Side-chain edits in a minibinder for UPF0102 protein MICA_514

The target was UPF0102 protein MICA_514 from Micavibrio aeruginosavorus.

Target sequence: MKKGEPDRYRRGMNAEFWAAVYLRVCGYRILERRCRTPVGEIDIVARRGKNLVFVEVKTRMDMVTALESISPTQRGRIVRAAQYYMARLRGEFDPRFDVIAIVPPFSLRHIRNAWDLSGAL

Starting binder, 93 residues: SSELSKLGRLLMAQMFAAINGDEKEVERLFEEFKKLAAEVGIKIPKAKTFADFAESLVTQMAAVVMSDPENAEALLEDFFEKLDKIDEERRRQ

A model of the two together, with the target as the first chain:
């Protein structure tokens, strides 16, 4: 109950928290945060309709730098983690890989369809 | 300051209206926000899509919180309390 107050304040300082808030404002349902699988970790898993979106949150000097900071190897790991996650879901979903860039002093930008299932930008 | 508190409350109200899918309330609160921003000289970026609007809305709320977190403490507590209620309700679905 009141034990959560320091955690709530600390969460308000977390950039990943605001990325999740942004997604909720846009109508997404947050399914997982810091989703760990045997083959990799996904920062946020969200859903809106048939779109199942795997989101990487990056803090960088600009949007281009944020997108480029995610190496082909890292994109491949995220794709494999997403496939692992989807294999355990009921129903059919359209997977999408997004980036939410947090640019200092504080700007939030949403880069939709940053790469596909092949890992290609 | 008192103006930052008013802006923060309007931003919070807009975010919860959007999360709840109340499009008319979002529009009404945005008009109120524009009036207050104009009175204090804050420029609102032009948004072509709702996603651009949402980026701006969350950016401004986070900026209010991060600029002076101790003055934003009550606002944050109320904000998280309401988010937790929504999360609890959605888990029951």
């Amino acid at each position: 109950m009141k034990k959560g107050e320091p955690d709530r304040y600390r969460r308000g300082m977390n950039a990943e928290f605001w990325a999740a808030v942004y997604l909720r404002v846009c109508g997404y349902r947050i399914l997982e945060r810091r989703c760990r699988t045997p083959v990799g970790e996904i920062d946020i898993v969200a859903r809106r309709g048939k779109n199942l979106v795997f989101v990487e949150v990056k803090t960088r000097m600009d949007m281009v730098t944020a997108l480029e900071s995610i190496s082909p190897t890292q994109r491949g790991r995220i794709v494999r983690a997403a496939q692992y996650y989807m294999a355990r879901l009921r129903g059919e979903f359209d997977p999408r890989f997004d980036v939410i860039a947090i640019v200092p002093p504080f700007s939030l930008r949403h880069i939709r369809n940053a790469w596909d299932l092949s890992g290609a930008l | 300051s008192s103006e930052l508190s008013k802006l923060g409350r309007l931003l919070m109200a807009q975010m919860f209206a959007a999360i709840n899918g109340d499009e008319k309330e979002v529009e009404r609160l945005f008009e109120e926000f524009k009036k207050l921003a104009a009175e204090v000289g804050i420029k609102i970026p032009k948004a072509k899509t709702f996603a651009d609007f949402a980026e701006s809305l969350v950016t401004q709320m986070a900026a209010v919180v991060m600029s002076d977190p101790e003055n934003a403490e009550a606002l944050l507590e109320d904000f998280f309390e309401k988010l937790d209620k929504i999360d609890e309700e959605r888990r029951r679905q």

All structures and binding outcomes here were predicted by computer rather than measured.

We began with E55M: a much worse binder, by prediction. E55, on the binder's third helix, had rested against target Y22 and R109 and hydrogen-bonded to the backbone of H110. With methionine, the complex could not be modelled with confidence. Keeping a long side chain while removing its polar tip may have suited this spot poorly.

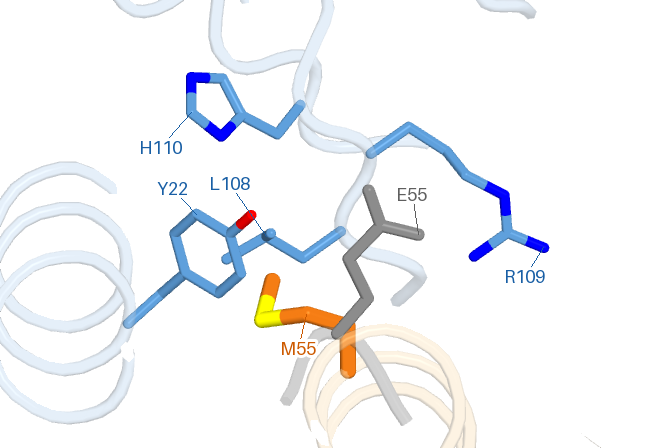
E55M laid onto the earlier pose near target Y22, L108, R109 and H110, with the old side chain gray, the new one orange and target residues blue. Throughout, dashed lines are the polar contacts of just the one model drawn; the discussion ignores those that don't recur across predictions.

The D87L variant was dropped, with far weaker predicted binding. D87, on the binder's fourth helix, had formed a salt bridge with target R24. Leucine has no charge to offer an arginine, which probably explains why no reliable pose emerged.

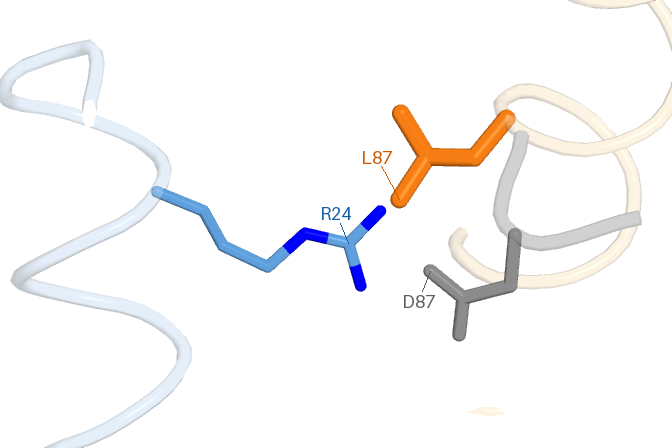
D87L laid onto the earlier pose beside target R24.

If M66E was made, the binder was predicted to bind much worse. This third-helix methionine had nestled against target M13 and F106. The variant's placement was uncertain, plausibly because a carboxylate is costly to bury between such greasy neighbours.

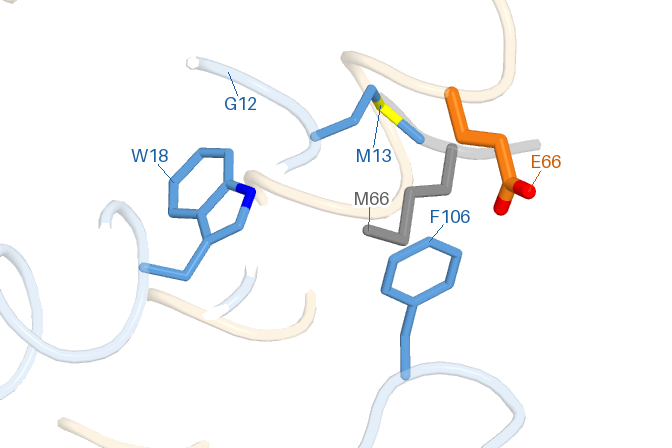
M66E with target G12, M13, W18 and F106.

Binding was next evaluated for E55K/P69E, which badly hurt it in the prediction, leaving no dependable pose. Lysine put a positive charge where binder E55 had met target R109, while P69, on the fourth helix, had only grazed target Y9. Repulsion was a possible cause, but the two edits could not be separated.

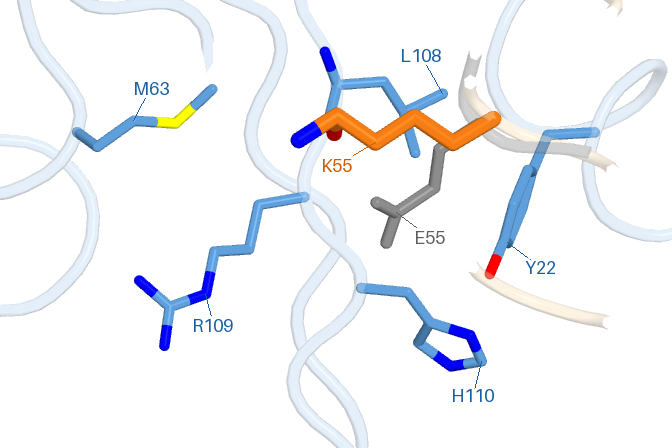
E55K with target Y22, M63, L108, R109 and H110.

M15E in the binder was expected to lower affinity sharply. M15, on the first helix, had lain against target V25, and with glutamate the binder found no convincing position. A valine cannot replace the water that a charged group gives up on burial, so the mismatch was probably chemical.

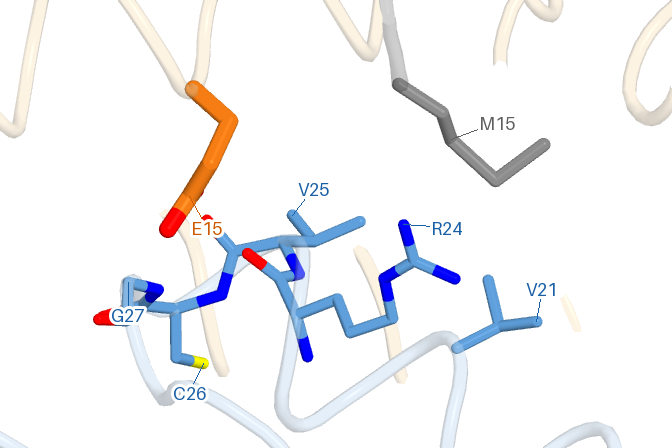
M15E laid onto the earlier pose near target V21, R24, V25, C26 and G27.

The T59V/A62G/L83Q variant was classed as strongly affinity-reducing in the prediction. Binder T59 had touched target S107 and hydrogen-bonded to the L108 backbone, A62 had sat against W18 and F106, and L83 against F17. The edits removed a hydroxyl, put a flexible glycine in a helix and made a hydrophobic contact polar. Any of these might explain why the pose became unreliable.

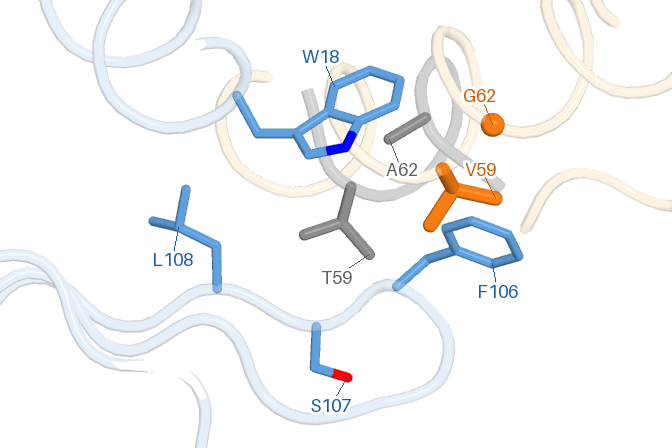
T59V and A62G with target W18, F106, S107 and L108.

Then came M15L/E77L: a far worse predicted binder, with no trustworthy pose. Leucine kept binder position 15 hydrophobic beside target V25, though with a branched shape. On the fourth helix, E77L removed the charge behind a salt bridge to target R8. Either shape or charge could have been responsible.

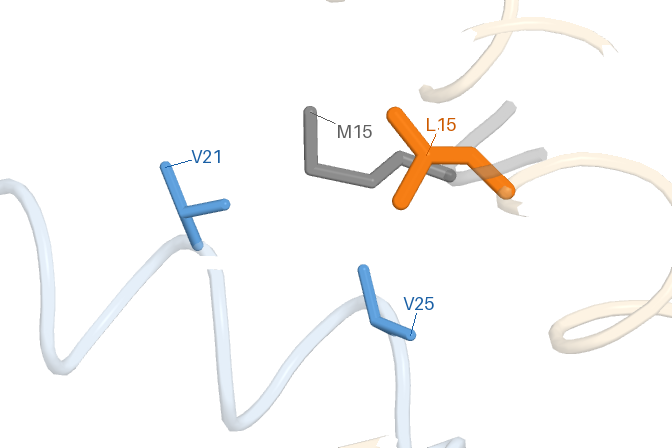
M15L with target V21 and V25.

The E55K/R90H variant was discarded, as its computed binding was much poorer. Binder R90, late in the fourth helix, had made a backbone hydrogen bond with target R29 but lay near the like charge of R24. Histidine might have eased that repulsion, while lysine at 55 again risked another with target R109. With the pose unresolved, neither effect could be confirmed.

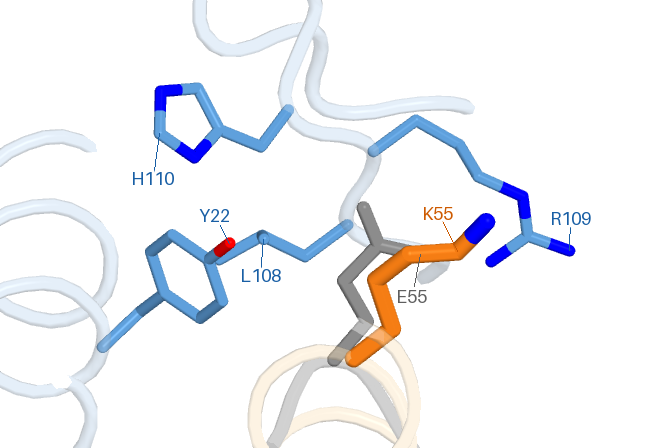
E55K laid onto the earlier pose near target Y22, L108, R109 and H110.

With F16L, the binder was predicted to bind better, and this became the parent sequence. Neither phenylalanine nor leucine at this first-helix position touched the target consistently, and binder V65 actually lost its contact with target W18. The contacts did not explain the gain; perhaps the smaller side chain altered packing within the binder.

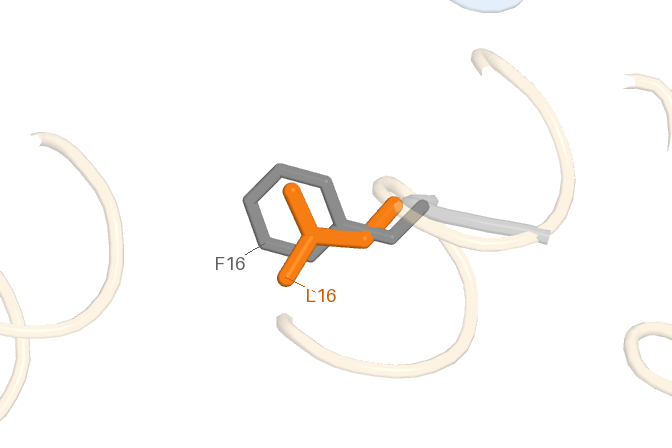
F16L, with no target residue close enough to draw.

We evaluated I19Y/T59I/F79S on that new parent sequence, and it greatly harmed predicted binding. Binder I19 had leaned on target R24 and V25, T59 had contacted F106 and S107 while hydrogen-bonding to L108, and F79 had covered F17, W18 and V21. No credible pose remained. Trading that aromatic cover for a small serine looked costly, but so might the added bulk at 19 or the lost hydroxyl at 59.

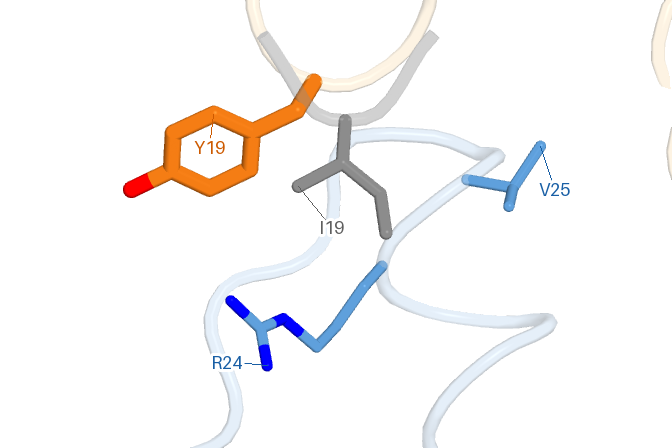
I19Y laid onto the earlier pose beside target R24 and V25.

K46P/A51V was expected to raise affinity, and both edits joined the parent sequence. Binder position 46, in a loop, made no lasting target contact before or after. On the third helix, A51 had brushed target Y22, C26 and R112, whereas valine brushed only Y22, and binder A54 lost a contact with V25. Proline may have stiffened the loop, but the contacts offered no clear explanation.

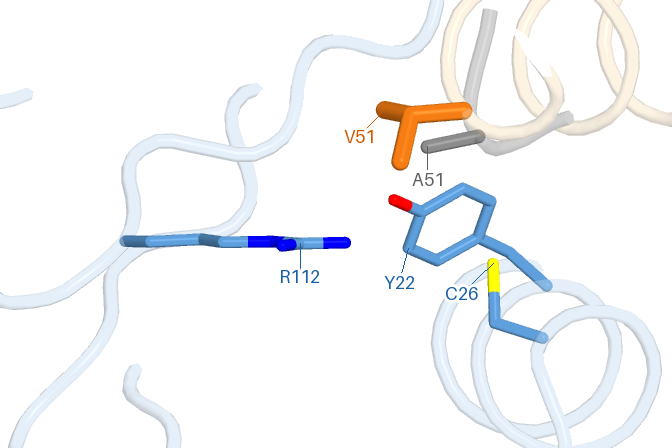
A51V with target Y22, C26 and R112.

The prediction put A54V/E73I in the strongly affinity-reducing class. Binder A54 had sat against target Y22, while E73, on the fourth helix, had hardly reached Y9. The variant could not be placed reliably. A branched valine may have crowded the tyrosine, although that edit was never tried alone.

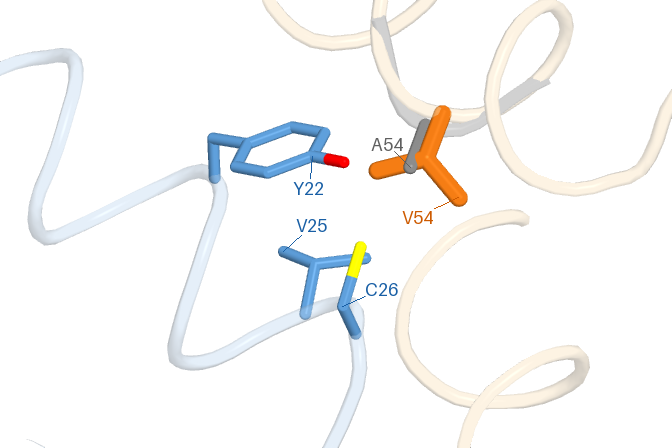
A54V with target Y22, V25 and C26.

Next was M15Y/V51E: a worse binder in the prediction. The pose shifted, and binder E51, in place of a valine that skimmed target Y22, formed salt bridges with target R48 and R112, as did binder E23. Binder Y15 and I19 now lay on target G27; they and A18 all lost V25, and I19 also lost R24. The new charge pairs apparently did not make up for the lost hydrophobic packing.

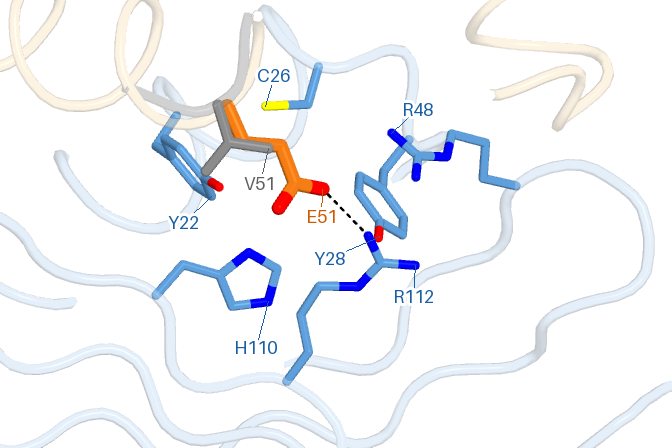
V51E with target Y22, C26, Y28, R48, H110 and R112.

The E55A/E73A/F80K variant was kept as the parent sequence, with better predicted binding. At binder position 55, alanine gave up what was by then a salt bridge to target R109, along with the hydrogen bond to H110, but still touched Y22 and L108. Position 73 lost its faint contact with target Y9, and lysine at 80 retained the phenylalanine's contact with F17 but not R8.

The pose shifted here too. Binder V51, A54 and V58 gained packing on target Y22, V25 and V21, respectively, while binder A18 left V25, A62 left F106, and T59 lost its hydrogen bond to L108. A small residue at 55 may have let the third helix settle differently, as long methionine or lysine might not. Still, the three edits came together, so none could take sole credit.

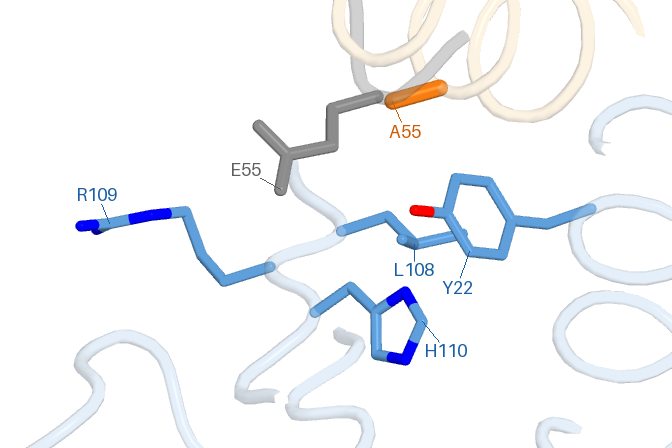
E55A with target Y22, L108, R109 and H110.

When M15I/I19K/R90V was made, the binder was predicted to bind far worse. Binder I15 reached target R24 as well as V25, but K19 lost both and scarcely touched R29. V90 still rested on target R29, without the arginine's hydrogen bond to the Y28 backbone. Despite fresh contacts elsewhere, binder V58 lost target L108, and T59 and A62 lost P105. Lysine in an arginine-rich neighbourhood was one plausible cause among several.

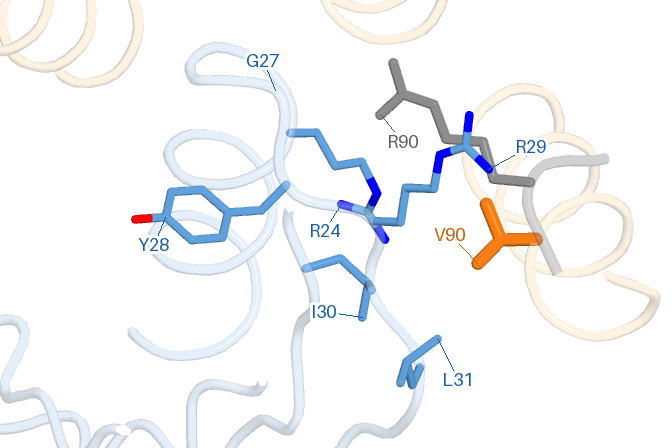
R90V with target R24, G27, Y28, R29, I30 and L31.

Binding was evaluated for I19D, which severely hurt it in the prediction. Binder I19 had packed against target R24 and V25. Aspartate could in principle pair with the arginine, yet no well-defined pose resulted. Together with the tyrosine and lysine variants, this suggested that the site preferred a moderately sized aliphatic side chain.

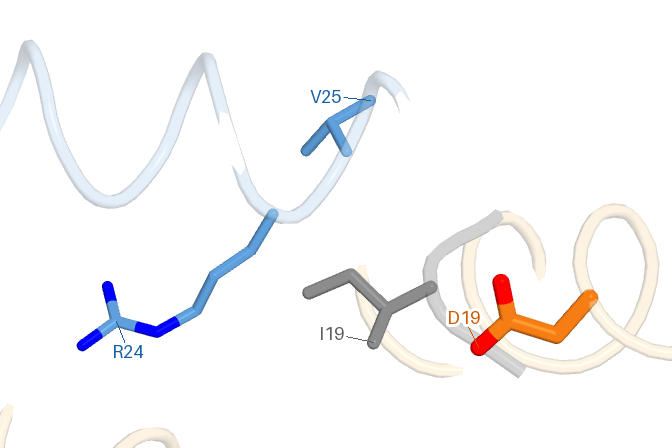
I19D laid onto the earlier pose beside target R24 and V25.

The best design overall carried F16L/K46P/A51V/E55A/E73A/F80K. It was predicted to bind far better than the starting binder, with a confidently modelled interface.

Final binder: SSELSKLGRLLMAQMLAAINGDEKEVERLFEEFKKLAAEVGIKIPPAKTFVDFAASLVTQMAAVVMSDPENAAALLEDFKEKLDKIDEERRRQ

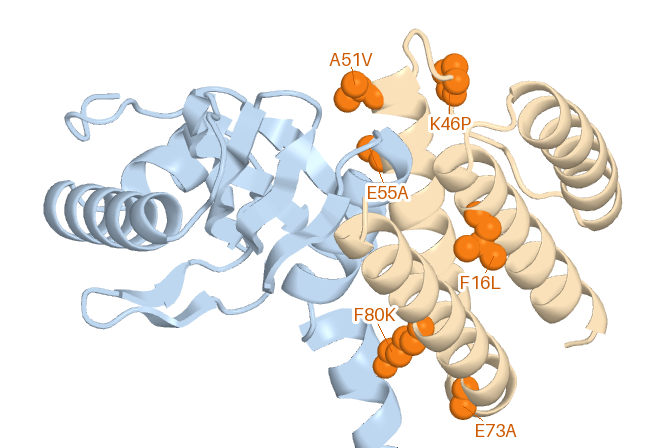
The whole final complex, with the target pale blue, the binder pale orange and side chains that differ from the start as orange spheres.

What did this target want? The predictions favored hydrophobic cover over its helical face of F17, W18, V21, Y22 and V25. Binder M15, I19 and F50 covered V25, with V51 and the small A54 and A55 against Y22. Binder V58, M61, A62 and V65 surrounded W18, while L76, F79, K80 and L83 lay across F17 and V21. At the target's P104 and P105 loop, binder T59, A62, A63 and M66 supplied compact or nonpolar contacts. At the polar edge, the favored design kept an acid at 87 opposite target R24, and R90 bonded to the Y28 backbone.

The predictions went most clearly against acids at binder positions 15, 19 and 66, leucine at 87 and methionine at 55. Combined edits also cautioned, less firmly, against lysine at 19 or 55, more bulk at 54, a small polar residue at 79, and salt bridges gained at the cost of packing on target V25.